# A minibinder against a Sulfolobaceae histidine kinase

An isoleucine on a helix, with arginines close by on either side, marks the binding site on this histidine kinase from Sulfolobaceae. The sequence shown may be just one domain of the protein.

Target sequence: MASIVKHLISKNPVSVERGTPVIKAVELMASHNMGSVIITKDGKLAGIITERDVIRGIARGISLNQPVEEFGTMKDLVTVREDDTVYTAVKKMAERNLRHLIVVDRDGNLKGVISVRDIIRESHVLKAISQVEGEEFPGSD

Starting minibinder, 75 residues: YSEEDREEERRLRRRLLRLIRELEEMYRRGERRSPIRRQIAEALDVAIRWVDVALDHSEVPRFLFRILEVEEALQ

Predicted starting complex, target first:
């Protein structure tokens, strides 16, 4: 049975309001051990900023006191539904060259973020468990 | 970001690609499920190490998709 995106959204999405200095988003990434932060405007999904966006901005000489929307992606946000399969999510990541997808419900409401790292770690744990159980429960039949 | 780090990224990429190619061949020749699952686990280990150490892991989703295609085919 294929895993559903909903089951991999481990926590409420961490977000910052538009206009927030990037340094605050970086602090949230560090404290929550996350690779991305959602950007909101008036409480609604407006964008996303990732560790790679921050690194790219630093390389361009942009100050971490600048607002998150100067670093993050604010247009053409790529989403996946919470009831989509993990397979669908990875396919979309591969096709769009993305490492994070914004997860929404059927009405477009923000539900979370799913990352390639989260998918690999969940798959690795499940595969490791399956190998051990397969070794302990031989397929003699 | 050192030359050592760039070389490590290249090694991880080469190893992951080799593991995936062998995985796909194992499946095509009808290899047993246990060796295939072990190969998937090893490929996932390399993939996560690449994501953890490299600035440029934009190719990982495409490689992950190839791994998952084999996993789906086993279902």
């Amino acid at each position: 049975m294929a895993s559903i995106v909903k089951h991999l959204i481990s926590k409420n999405p961490v977000s910052v309001e538009r206009g927030t200095p990037v340094i605050k988003a970086v602090e949230l990434m560090a404290s929550h051990n996350m690779g991305s932060v959602i950007i909101t405007k008036d409480g609604k999904l407006a964008g996303i900023i990732t560790e790679r966006d921050v690194i790219r901005g630093i390389a361009r000489g942009i100050s971490l006191n600048q607002p998150v929307e100067e670093f993050g992606t604010m247009k053409d946000l790529v989403t996946v539904r919470e009831d989509d399969t993990v397979y669908t999510a990875v396919k979309k990541m591969a096709e769009r060259n993305l490492r994070h997808l914004i997860v929404v419900d059927r009405d477009g409401n923000l539900k979370g973020v799913i990352s390639v790292r989260d998918i690999i770690r969940e798959s690795h744990v499940l595969k490791a468990i399956s190998q051990v159980e397969g070794e302990e429960f031989p397929g003699s039949d | 970001y050192s030359e050592e780090d760039r070389e490590e990224e290249r090694r991880l990429r080469r190893r992951l690609l080799r593991l995936i190619r062998e995985l796909e061949e194992m499946y095509r020749r009808g290899e047993r499920r246990s060796p295939i699952r072990r190969q998937i686990a090893e490929a996932l280990d390399v993939a996560i190490r690449w994501v953890d150490v490299a600035l440029d892991h934009s190719e990982v989703p495409r490689f992950l998709f190839r791994i998952l295609e084999v996993e789906e085919a086993l279902q």

That isoleucine is the target's I120. At the start, binder helix 2 lies along target R117, I120, R121 and H124, while binder helix 3 covers target Y87, V90 and A94 and also reaches I120. Each step makes one change to the baseline, the best binder so far. All structures and binding effects here are computer predictions, not measurements.

## The patch around target V116 and I120

What does I48→R do in binder helix 2? It is predicted to improve binding greatly and becomes the baseline. The isoleucine rested against target R117 and I120, whereas the arginine only grazes I120 and R121. The binder shifts: its V51 moves from target R117 to I120, its V60 meets target V116, and its F65 reaches target A94. Binder L44 leaves target I120, and binder D45 loses its hydrogen bond to target H124. The gain may come from this reseating more than from the arginine's own contacts.

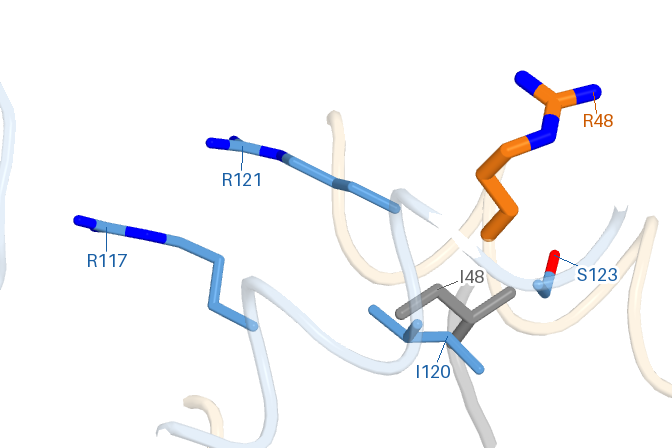
I48→R near target R117, I120 and R121, with the old side chain gray, the new one orange and target residues blue. Throughout, dashed lines are the polar contacts of just the one model drawn; some don't hold up in repeat predictions, and the text doesn't count them.

How does V60→A fare in helix 3? It ranks higher and is carried forward. Both side chains sit against target V116, so the contacts leave the gain unexplained, though a methyl group may fit more easily than branched valine.

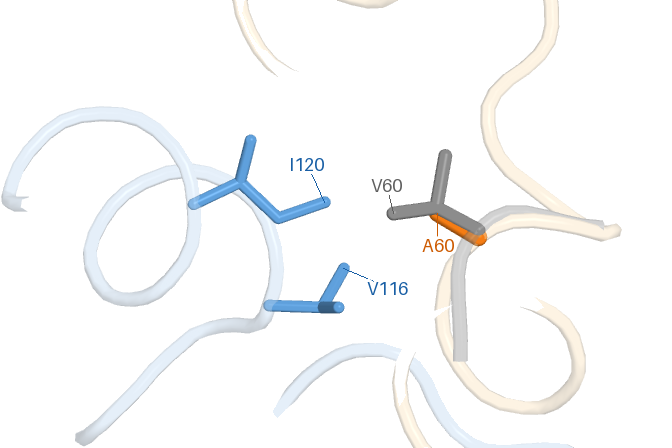
V60→A beside target V116 and I120.

What follows from A47→L in helix 2? The ranking hardly moves, and alanine stays. Leucine presses on target I120, which alanine only brushed, and binder R48 joins it. Binder V51 and L64 lose that same partner, suggesting an even trade.

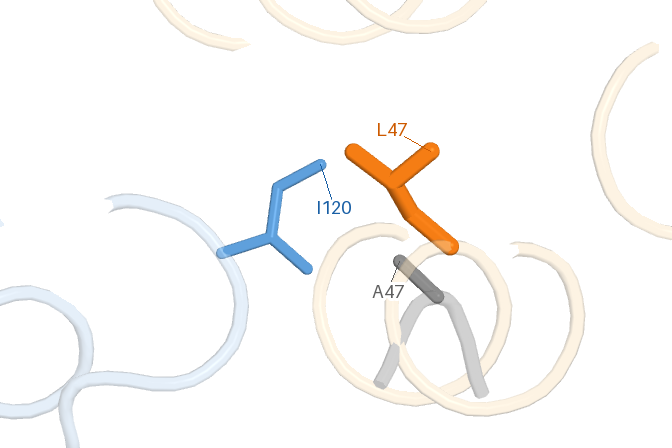
A47→L beside target I120.

## Binder helix 3 and the target helix it faces

What happens with L64→Q, in helix 3? Binding is predicted to weaken sharply, so leucine is retained. It nestles among target V90, I119 and I120, while the glutamine variant cannot be placed reliably on the target. A polar amide probably suits this hydrophobic pocket poorly.

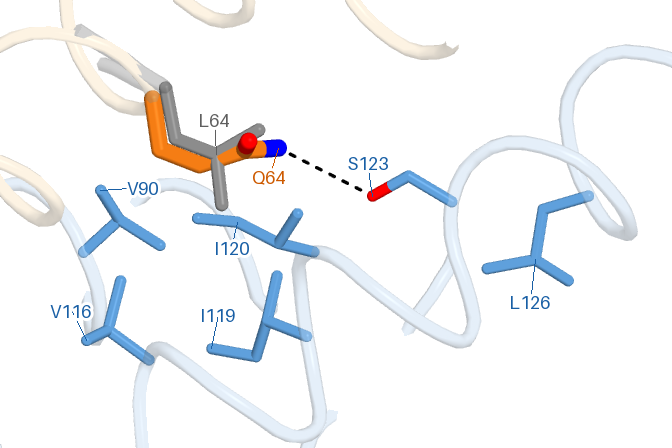
L64→Q among target V90, V116, I119 and I120.

And R62→Q, earlier in that helix? It ranks about level with the baseline, which stands. By now the arginine only skims target A94 and N97, and glutamine skims A94, so little seems to depend on either side chain.

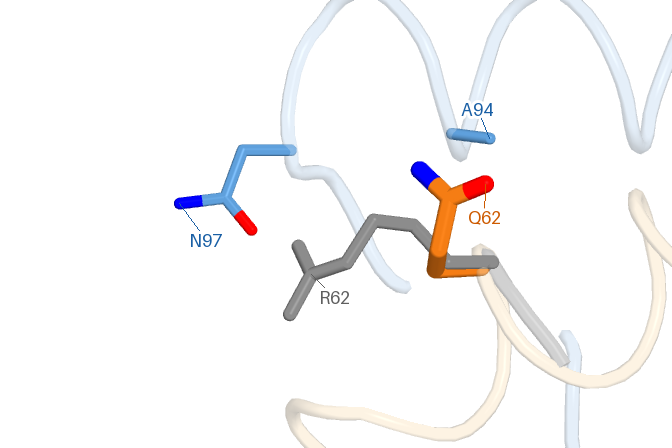
R62→Q near target A94 and N97.

Where does E72→M, near the end of helix 3, rank? Lower, and glutamate stays. Both residues lie against target Y87, so the contacts offer no clear cause. A charged group may suit this edge of the interface better than a hydrophobic one.

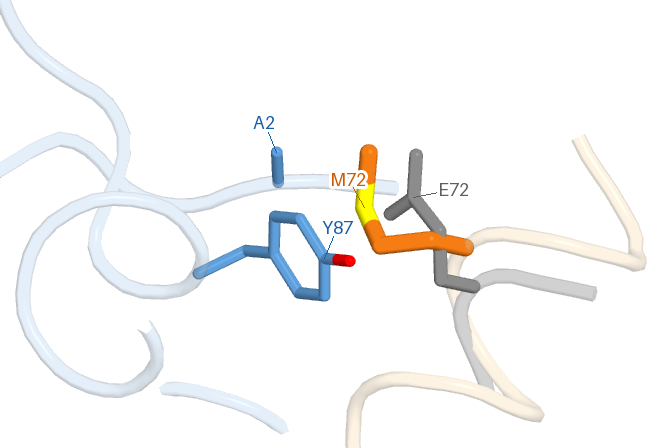
E72→M with target A2 and Y87.

## The span from target I120 to Y87

What comes of V51→Y in helix 2? It is predicted to strengthen binding and joins the baseline. Valine touched target I120, and tyrosine keeps that contact while extending to target R117. An aromatic ring can lie along an arginine side chain, which may account for the gain.

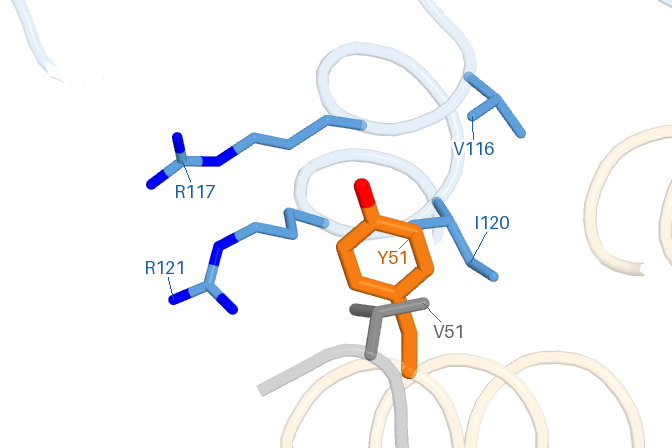
V51→Y with target V116, R117, I120 and R121.

How about A47→D, a turn earlier? This variant ranks far lower and is dropped. In the current baseline alanine sits against target I120, but with aspartate no dependable bound arrangement emerges. Since leucine was tolerated here, burying a charge beside a hydrophobic residue is a likelier problem than size.

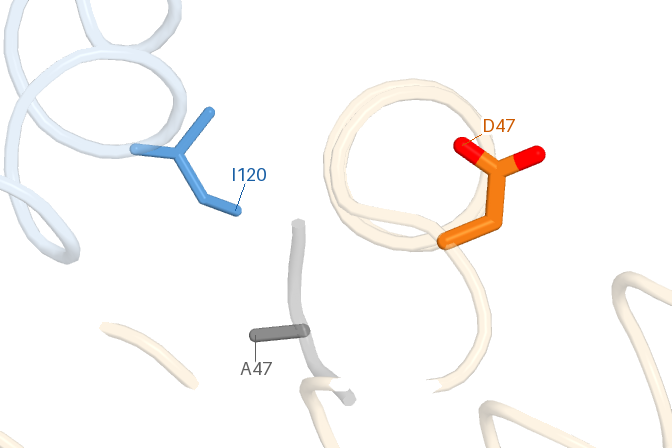
A47→D beside target I120, with the variant laid onto the earlier design's pose.

What is the effect of L64→G in helix 3? It is predicted to impair binding severely, and the baseline holds. Leucine's contacts with target V90, I119 and I120 dwindle to a faint touch on V90. The binder shifts, its F65 gaining target V90 and its Y51 losing target I120. Glycine presumably leaves the pocket empty and may also loosen the helix.

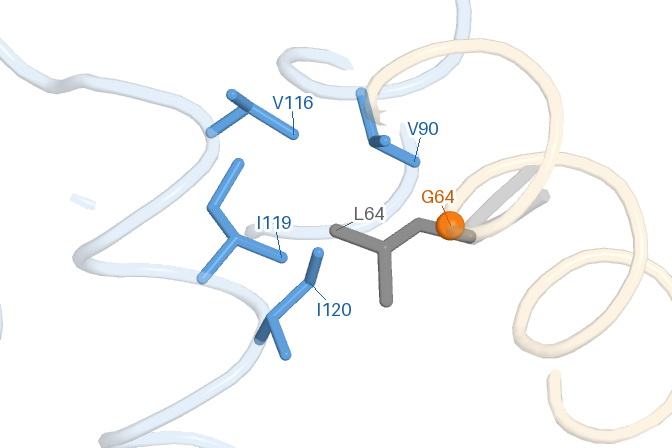
L64→G among target V90, V116, I119 and I120.

How does E72→I compare, farther along helix 3? It ranks far lower, so glutamate remains. Contact with target Y87 persists and again does not explain the loss. Together with methionine, this step suggests that hydrophobic replacements suit the position poorly.

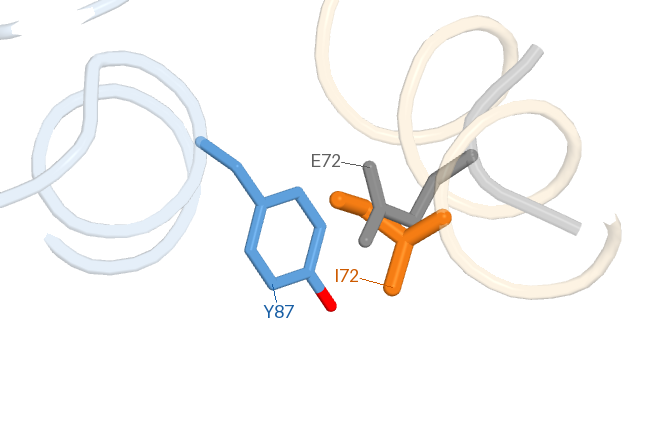
E72→I beside target Y87.

What does A47→L do in helix 2 now that binder Y51 is present? Predicted binding is essentially unchanged, and alanine is kept. Either residue meets target I120, but with leucine, binder L64 again loses its contact there. The extra bulk seems to compete for surface already covered.

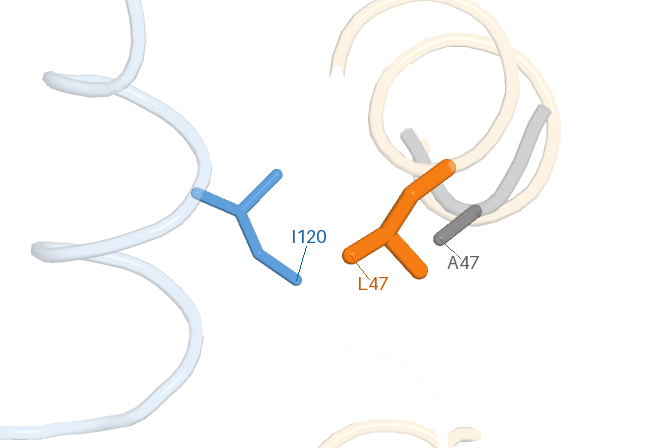
A47→L next to target I120.

And L64→F in helix 3? A large weakening of binding is predicted, so the change is discarded. The ring contacts target V116 and I120 but gives up leucine's hold on V90 and I119. Binder A47 also leaves target I120, and the salt bridge from binder D52 to target R121 breaks. The pocket apparently needs leucine's shape as well as its hydrophobicity.

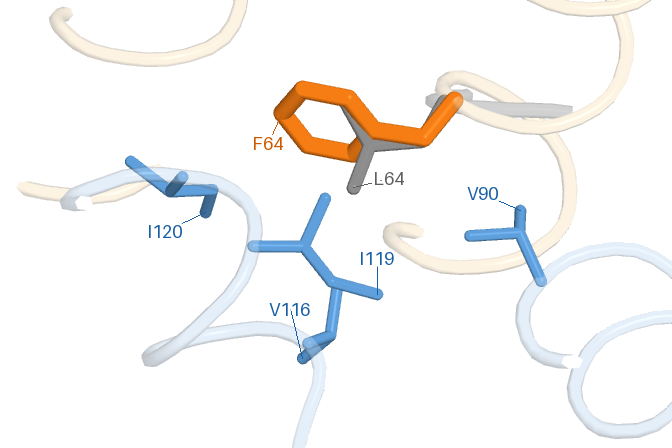
L64→F among target V90, V116, I119 and I120.

## The surface at target Y87 and K91

Does E69→M in helix 3 alter the ranking? Not appreciably, and the baseline stays. Glutamate grazed target Y87, while methionine leans on target K91. Binder E71 gains packing and a hydrogen bond with target Y87, and binder L64 reaches target V116. However, binder F65 loses target Y87 and binder L68 loses target V90, so the effects may cancel.

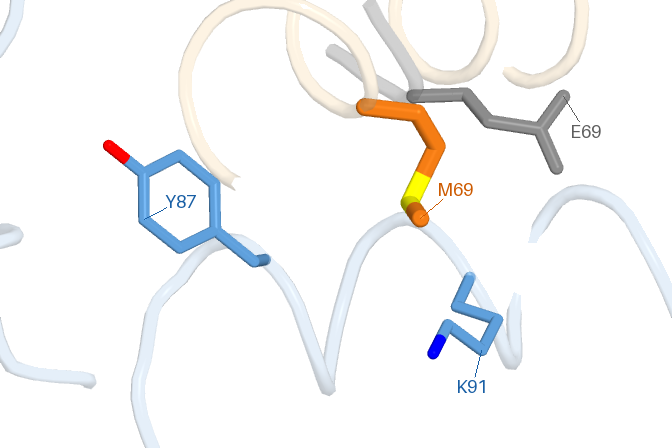
E69→M with target Y87 and K91.

What about F65→Y, a turn back? The two designs rank alike, and phenylalanine stays. Both rings cover target Y87, K91 and A94, and the added hydroxyl appears neither to help nor to interfere.

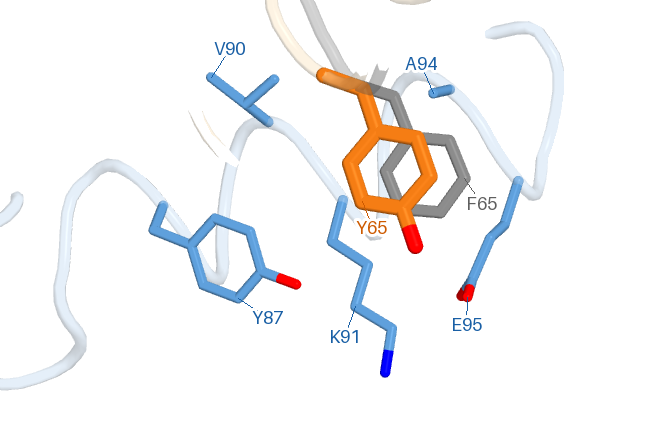
F65→Y with target Y87, V90, K91 and A94.

## From target R121 to the rim of the interface

How does D52→Q fare in helix 2? It is predicted to impair binding greatly and is set aside. Aspartate forms a salt bridge with target R121, whereas neutral glutamine finds no lasting partner, and binder A47 loses target I120. The charge pair probably helps hold this helix in place.

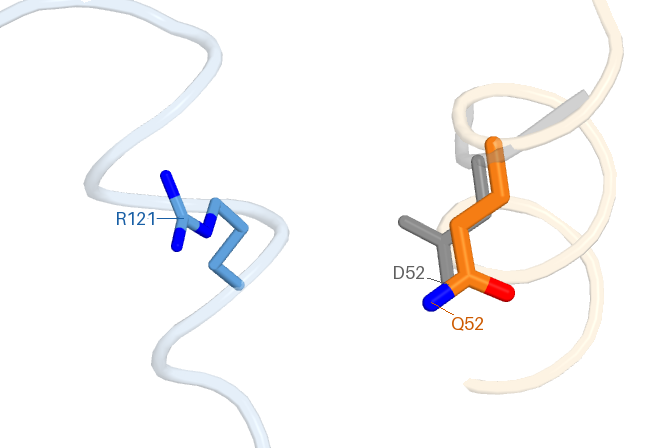
D52→Q beside target R121.

What does D45→Y bring, midway along the helix? It leaves predicted binding about the same and is not kept. Aspartate had no stable contact, while tyrosine reaches target P138 and G139. Binder I40, A41 and R48 also pick up target S130, F137 and L126, respectively. Much of this lies near the target's chain end, which may be too mobile to add much.

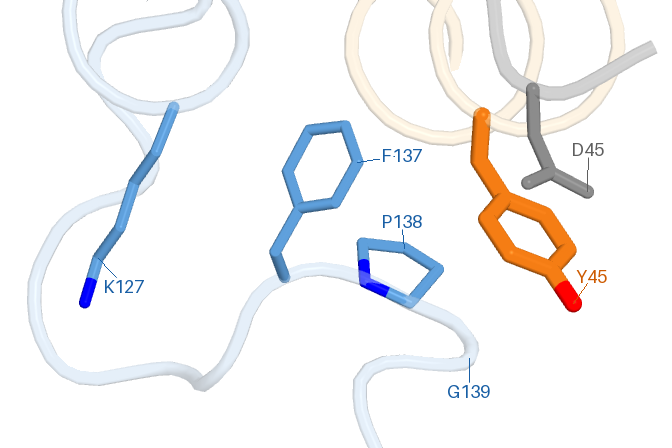
D45→Y with target K127, F137, P138 and G139.

Where does R37→Y, early in helix 2, rank? Roughly even with the baseline, so arginine remains. Tyrosine meets target Q131 where arginine had no regular partner, but this outlying contact seems to be worth little.

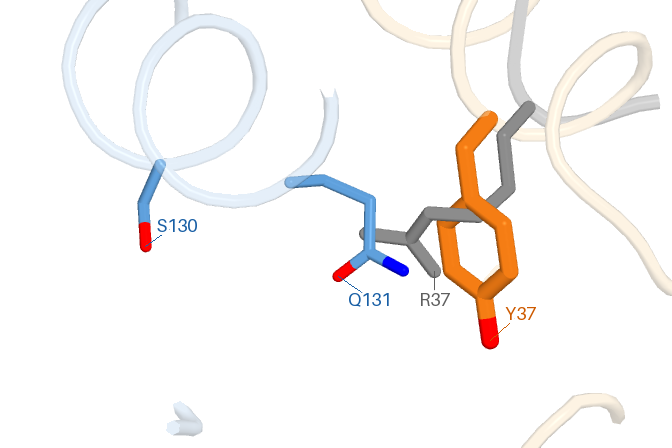
R37→Y near target S130 and Q131.

What comes of E69→S, back in helix 3? Predicted binding holds about steady, and glutamate is kept. Both side chains merely brush target Y87. As methionine also ranks level here, the position appears tolerant.

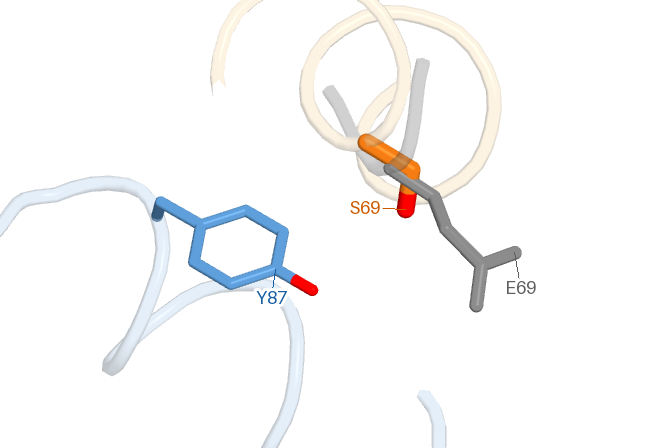
E69→S near target Y87.

And A41→S in helix 2? It makes no clear difference to the ranking, and alanine stays. Serine touches target K127, while alanine made no consistent contact. Such a small polar side chain probably buries little surface.

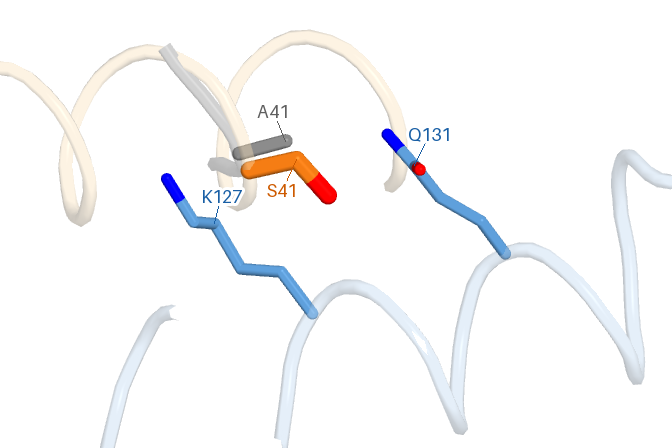
A41→S near target K127 and Q131.

## The whole interface

The best design overall carries I48→R, V51→Y and V60→A. It ranks far higher than the start, and its interface is predicted with confidence.

Final minibinder: YSEEDREEERRLRRRLLRLIRELEEMYRRGERRSPIRRQIAEALDVARRWYDVALDHSEAPRFLFRILEVEEALQ

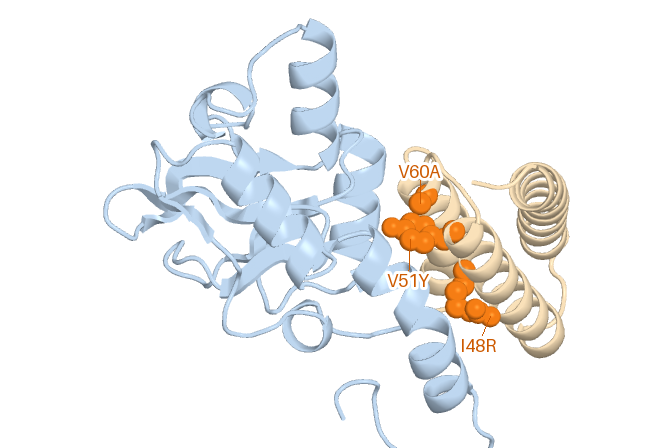
The final complex, with the target pale blue, the binder pale orange and the side chains that differ from the start as orange spheres.

What does this target want from a binder? The predictions favor a closely fitted hydrophobic core around target I120. Binder L64 fills the pocket of target V90, I119 and I120, where glutamine, glycine and phenylalanine all rank far lower. Binder position 47 accepts alanine or leucine but not aspartate, and at position 60, against target V116, alanine is preferred to valine.

Along helix 2, they favor binder Y51 across target R117 and I120, arginine over isoleucine at position 48, and an acidic D52 paired with target R121. On helix 3, either phenylalanine or tyrosine serves at position 65, over target Y87, K91 and A94. Binder P61 and L68 complete that face, though neither is varied, and glutamate outranks both hydrophobic replacements at position 72.

The predictions argue against reshaping binder L64, charging position 47, neutralizing D52 or making position 72 hydrophobic. Extra rim contacts from binder positions 37, 41, 45 and 69 bring no clear predicted gain.